The target is RPC3 (isoform 2, from amniotes), a subunit of RNA polymerase III. The site is a helical surface where leucines and a proline lie among charged side chains.

Target sequence, possibly a single domain: MTQAEIKLCSLLLQEHFGEIVEKIGVHLVRTGSQPLRVIAHDTKASLDQVKKALCVLIHHNLVLYHVHKRGVVEYEAQCSRVLRMLRYPRYIYTTKTLYGDTGELIVEELLLNGKMTMSAVVKKVADRLTETMEDGKTMDYAEVSNAFVRLADTHFVQRCPLVPDTDSSDRGPPPPAPTLVINEKDMYLVPKLSLIGKDFTS

Starting minibinder, 80 residues: SLKRLIEIVEAIIEVMKERGDDEEEIEFFEELLRRLRKLKSLSKRKLRKIFQYLFLFPLGRGTEEDQEELYRMVDEESNQ

Modelled complex:
Amino acid sequence: MTQAEIKLCSLLLQEHFGEIVEKIGVHLVRTGSQPLRVIAHDTKASLDQVKKALCVLIHHNLVLYHVHKRGVVEYEAQCSRVLRMLRYPRYIYTTKTLYGDTGELIVEELLLNGKMTMSAVVKKVADRLTETMEDGKTMDYAEVSNAFVRLADTHFVQRCPLVPDTDSSDRGPPPPAPTLVINEKDMYLVPKLSLIGKDFTS
Amino acid sequence: SLKRLIEIVEAIIEVMKERGDDEEEIEFFEELLRRLRKLKSLSKRKLRKIFQYLFLFPLGRGTEEDQEELYRMVDEESNQ
């Protein structure tokens, strides 16, 4: 991880999420896995600010959490996850090429919001498509739903796992997520794709 | 702001060069940077549109039409 990569991460976080989220995110990129109170102390941000920033970063899949022995939770950011945002336009372009305008908007909404329920995506995309249609026409929610199912079947979108760590599943139920993690049933995300046949970036 | 947009494009180029990315993609961003550096200022509306192109548009190489549209937006601002 280089200084140029850290600087680019800083600029992207600041542009997309603002100064508070950038401050917390860059701190974690530089320092690694940290518990909540250490993050607040070292960044000189209020506990409430840190919780809100982590909530955003986790929702966008930029920060991970680890539950350790005795229930201590640590949070980790990876520069590579933040830099993945530079690939979003290519994912959107590839989806449009293969699945048309409806697929493009579905993937775009998921990338811009991190995670969404299927119903929220279908409603938002149908409304956006209706705005581009001629007077009196509306986009059928079923058409958007069918496009969504096709994307899920082909793994352009995937259902979010409720628990990201599977190592502990062999010995008992996984620990509950921290309260600042917002997990709704049936949320979806765009997975990390191996680029479609060809890598234009590293 | 224009200064921040320039900083982001500079950082993208530096990372791409460090990774040994495709020279045609690097040249796209270098040409964009040259055009941005000619500007004295950039309206908030145009800045927002250029950011939208950078993040919502396929910026790897994109299509030639996409690249030309982005360059046109920057060039229109410099002609004022």

The binder's first helix covers target Leu8 and Leu11, while its third reaches target Leu12 and Pro89. All structures and outcomes here are computed predictions, not laboratory measurements. Each step modifies the parent, the best design so far.

## Step 1

Q: What follows from Ala11 to Glu, Phe51 to Ala and Leu56 to Val?

A: Predicted affinity decreases sharply. In the parent, Ala11 meets target Leu8 and Phe51 meets target Glu15. Charge beside a leucine may be costly, but the variant has no reliable pose to inspect.

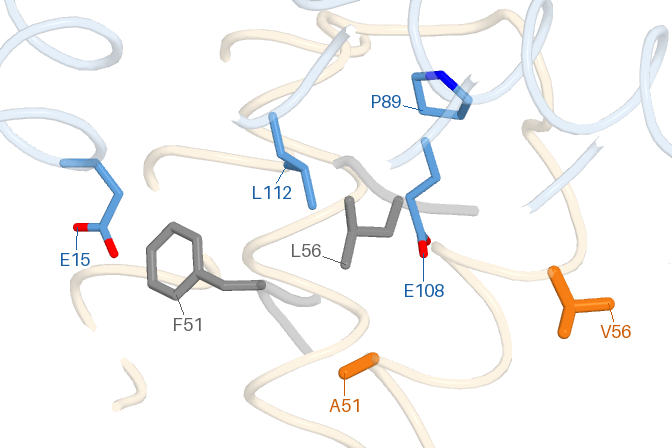
Leu56 to Val and Phe51 to Ala, overlaid on the parent's pose near target Glu15 and Pro89, with old side chains gray, new ones orange and target residues blue. Dashes in these pictures mark polar contacts in a single prediction; the text goes by what most predictions agree on, which may be fewer bonds.

## Step 2

Q: How do Asp21 to Trp, Glu25 to Arg and Pro58 to Val fare?

A: The design ranks lower. Of the replaced residues, only Pro58 has a steady contact, with target Pro89. An uncertain pose leaves the cause open.

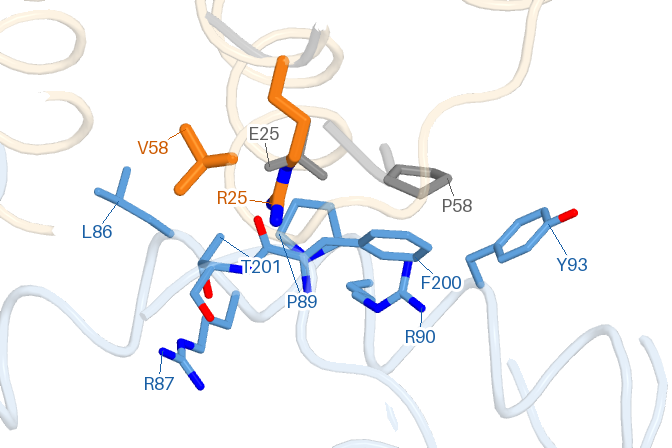
Pro58 to Val and Glu25 to Arg, overlaid on the parent's pose near target Pro89 and Arg90.

## Step 3

Q: What about Ala11 to Phe with Glu18 to Asp?

A: Binding is far less likely, by the model. No dependable pose emerges, but the ring may crowd target Leu8, and the shorter acid may miss Glu18's hydrogen bond to target Thr2.

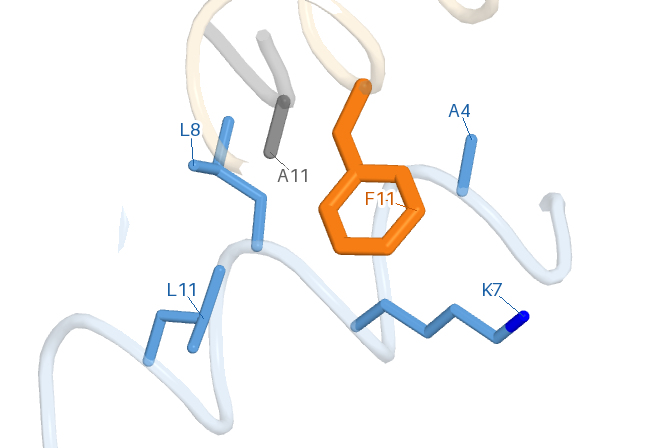
Ala11 to Phe near target Leu8 and Leu11.

## Step 4

Q: What comes of Asp21 to Ala, Leu56 to Ile and Pro58 to Gly?

A: Predicted affinity increases greatly, making this the parent. The new residues only graze the target, but binder Val15, Met16 and Arg19 gain contacts with target Phe200. Glycine's flexibility may help the binder settle, though no substitution is isolated.

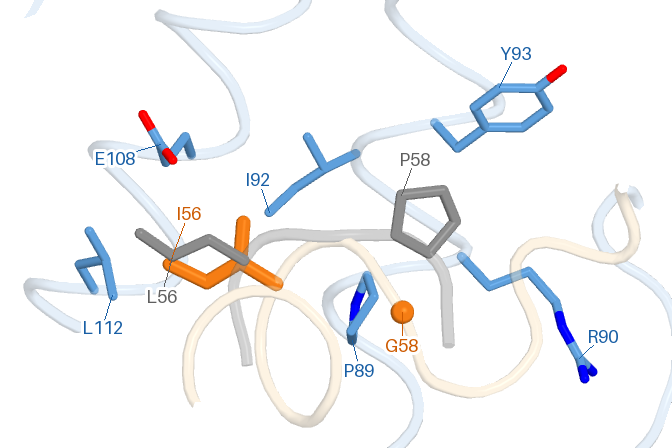
Leu56 to Ile and Pro58 to Gly near target Pro89 and Ile92.

## Step 5

Q: Where do Arg4 to Met, Ile12 to Trp and Met16 to Leu lead?

A: The design ranks much lower and cannot be placed reliably. Methionine cannot reproduce Arg4's hydrogen bond to target Gln14, and tryptophan may overfill the space among target Leu8, Leu86 and Phe200.

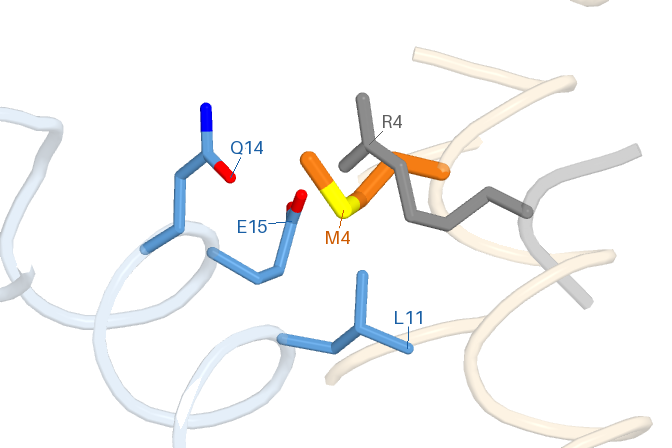
Arg4 to Met near target Gln14 and Glu15.

## Step 6

Q: What happens with Phe55 to Leu and Phe57 to Tyr?

A: The pair is predicted to diminish binding greatly. Binder residue 55 loses its packing against target Leu12 and Leu86, and binder Ile12 also leaves Leu86, suggesting a loosened hydrophobic center.

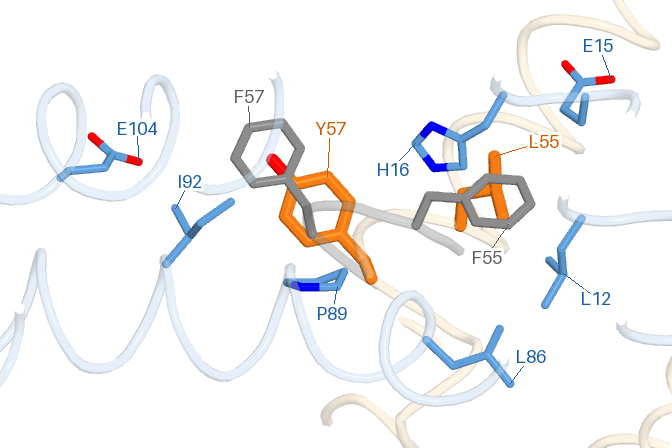
Phe55 to Leu and Phe57 to Tyr near target Leu12, Leu86 and Pro89.

## Step 7

Q: How about Glu18 to Arg, Phe51 to Asn and Arg61 to Leu?

A: Predicted affinity decreases steeply. The parent's Glu18 and Phe51 touch target Thr2 and Glu15, respectively. Those contacts may suffer, but the new pose is too uncertain to tell.

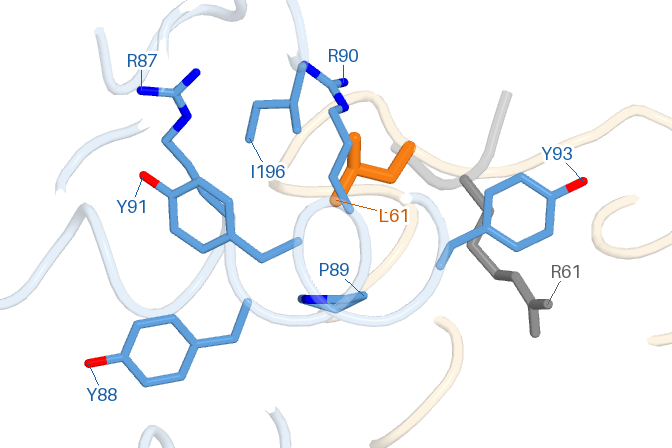
Arg61 to Leu, overlaid on the parent's pose near target Arg90 and Tyr93.

## Step 8

Q: What if Phe51 to Tyr accompanies Phe55 to Leu?

A: The variant ranks far lower. Binder Tyr51 gains a hydrogen bond to target His16, but residue 55 trades target Leu12 and Leu86 for Pro89. As in step 6, binder Ile12 loses Leu86, again suggesting that this packing matters.

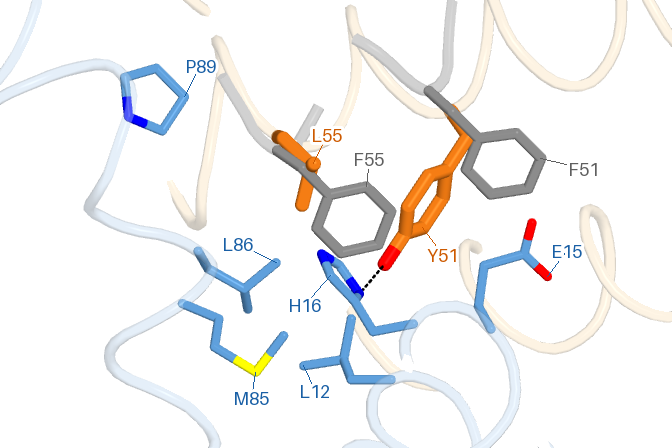
Phe51 to Tyr and Phe55 to Leu near target His16, Leu86 and Pro89.

## Step 9

Q: What do Leu5 to Tyr and Glu25 to Gln do?

A: They are predicted to boost binding and are kept. Unlike leucine, Tyr5 reaches target Glu15, offering a ring for packing and a hydroxyl for hydrogen bonding. Binder residue 25 stops brushing target Arg90, and the pose shifts.

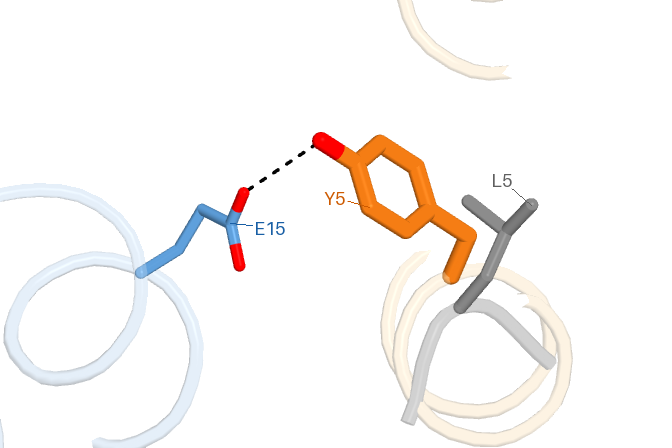
Leu5 to Tyr beside target Glu15.

## Step 10

Q: How does Phe55 to Leu fare alongside Leu59 to Asp?

A: Predicted affinity increases, and both carry forward. Binder residue 59 exchanges packing against target Leu86 and Phe200 for a salt bridge with Arg90. In this parent's shifted pose, Leu55 preserves contact with target Leu86 and Pro89, perhaps explaining why leucine is now tolerated.

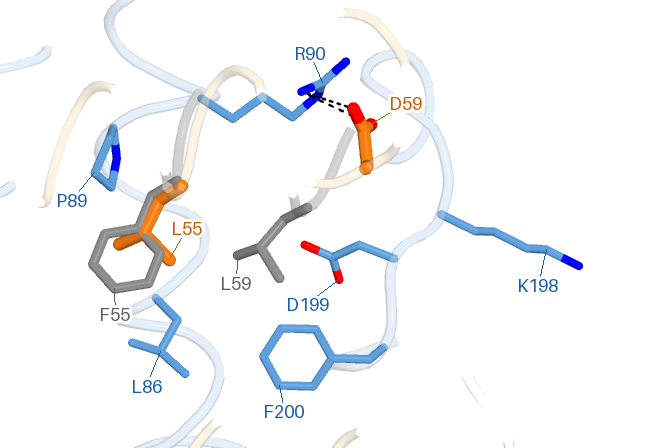
Leu59 to Asp and Phe55 to Leu near target Leu86, Pro89 and Arg90.

## Step 11

Q: What results from Met16 to Ala, Arg61 to Ser and Asp66 to Glu?

A: The design is less likely to bind, by the model. Ser61 replaces a like-charge approach to target Arg90 with a hydrogen bond, and Ala16 still touches target Phe200. The contacts do not explain the decline, though methionine's bulk may matter.

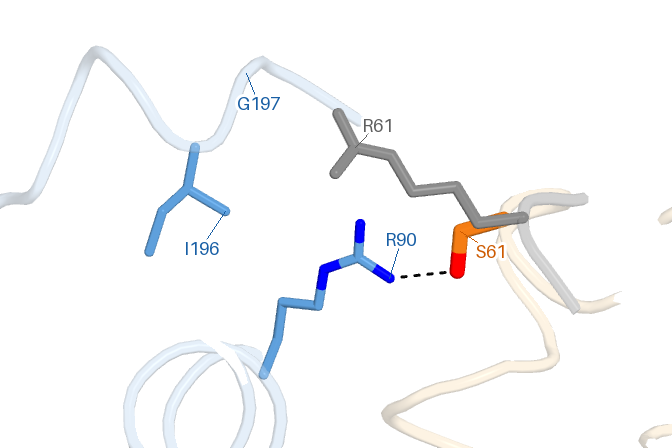
Arg61 to Ser near target Arg90.

## Step 12

Q: What about Val15 to Ile, Phe51 to Ile and Leu55 to Tyr?

A: Together they rank much lower. Tyr55 adds a hydrogen bond to target Leu86's backbone, but binder residues 8, 15 and 56 lose target Glu15, Phe200 and Pro89, respectively. Extra bulk at 15 or 55 may displace neighbors.

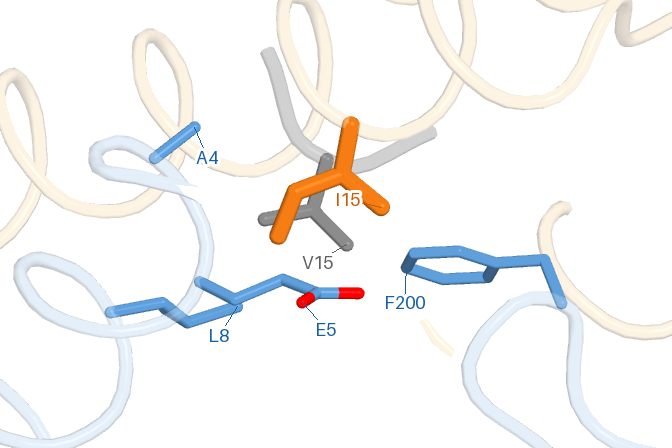
Val15 to Ile near target Ala4, Glu5 and Leu8.

## Step 13

Q: Where do Tyr53 to Gln, Arg61 to Ser and Asp66 to Glu lead?

A: This design ranks higher and becomes the parent. Ser61 again hydrogen-bonds to target Arg90, plausibly relieving repulsion, while binder Arg19 moves to target Thr201 and binder Asp22 reaches target Lys198. Gln53 and Glu66 make no steady contact. The difference from step 11 lies in keeping Met16, adding Gln53, or both.

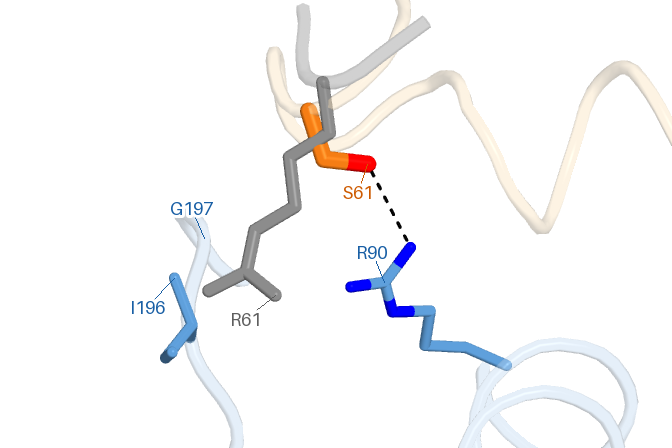
Arg61 to Ser near target Arg90, Ile196 and Gly197.

## Step 14

Q: What follows from Glu18 to Arg, Leu55 to Tyr and Asp59 to His?

A: Predicted affinity decreases sharply. Arg18 lacks the hydrogen bond to target Thr2. His59 bonds to target Asp199 but gives up salt bridges with Arg87 and Arg90, a basic pair that probably prefers an acid.

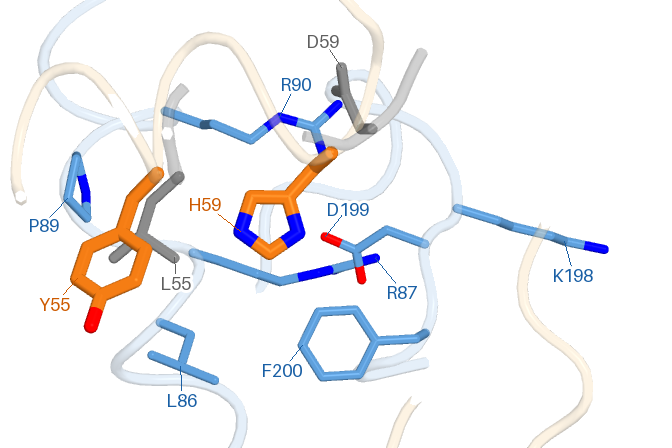
Asp59 to His and Leu55 to Tyr near target Arg87, Arg90 and Asp199.

## Step 15

Q: How do Arg19 to Asn and Leu55 to Phe fare?

A: By the model, binding is far less likely. Neutral Asn19 keeps the hydrogen bond to target Thr201 but loses the salt bridge with target Glu5. Phe55 retains leucine's partners, so the cost may lie along the binder's first helix, which sheds other contacts too.

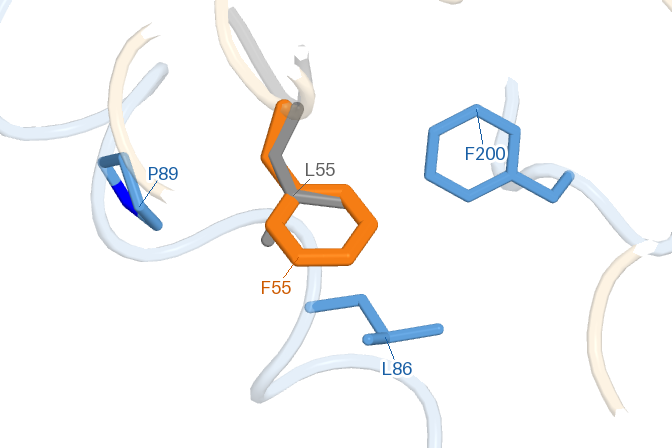
Leu55 to Phe near target Leu86, Pro89 and Phe200.

## Step 16

Q: What comes of Arg4 to Phe, Gln52 to Met and Phe57 to Leu?

A: Predicted affinity is about unchanged, so the parent stays. Phe4 lies against target Leu11, Gln14 and Glu15, perhaps offsetting arginine's lost hydrogen bond and salt bridge. Met52, like glutamine, touches target Pro89.

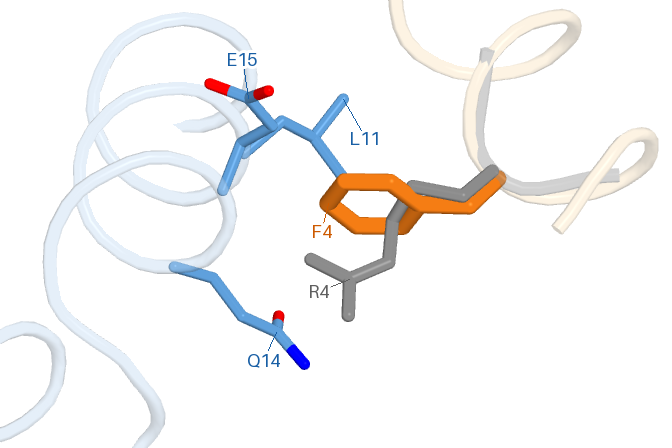
Arg4 to Phe near target Leu11, Gln14 and Glu15.

## Step 17

Q: What happens with Ile8 to Val, Glu14 to Asp and Met16 to Arg?

A: They are predicted to diminish binding greatly. The smaller Val8 no longer reaches target Glu15, and Arg16 leaves target Phe200, whose ring may prefer a nonpolar partner here.

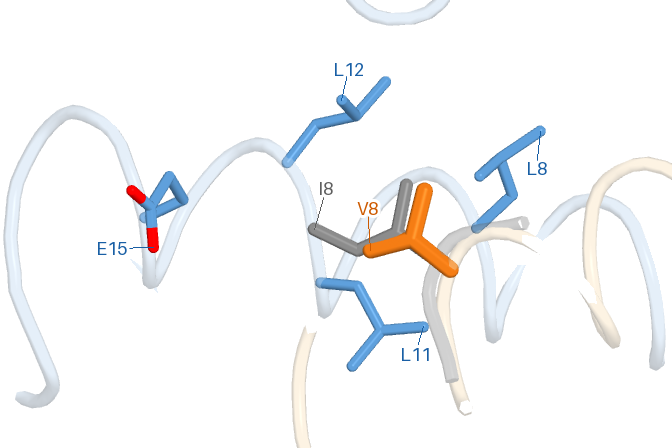
Ile8 to Val near target Leu11 and Glu15.

## The resulting design

The best design comes from step 13 and ranks far higher than the start, carrying the substitutions of steps 4, 9, 10 and 13.

Final sequence: SLKRYIEIVEAIIEVMKERGADEEQIEFFEELLRRLRKLKSLSKRKLRKIFQQLLIFGDGSGTEEEQEELYRMVDEESNQ

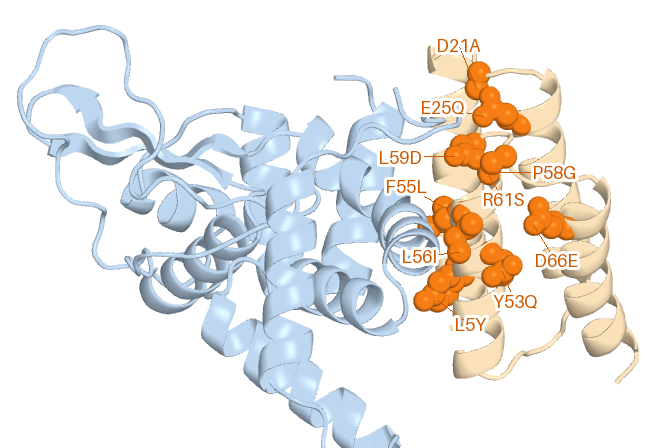
The final complex, with the target pale blue, the binder pale orange and side chains that differ from the start as orange spheres.

Because substitutions come in groups, preferences at single positions are inferences. The predictions favor a nonpolar face on the binder's first helix: Ile8, Ala11, Ile12 and Val15 over target Leu8 and Leu11, and Met16 against target Phe200. In the final pose, binder Leu55 spans target Leu86, Pro89 and Phe200.

Around this center they favor complementary polar groups: binder Tyr5 for target Glu15, Glu18 for target Thr2, and a positive Arg19 for target Glu5. Target Arg87 and Arg90 suit an acid at binder position 59, with a small, neutral hydrogen-bonding residue at 61. Binder position 4 appears to accept arginine or phenylalanine.

The predictions argue against bulk or charge at binder position 11, tryptophan at 12, replacing Met16, Glu18, Arg19 or Asp59, and an aromatic ring at 55 once Asp59 is in place.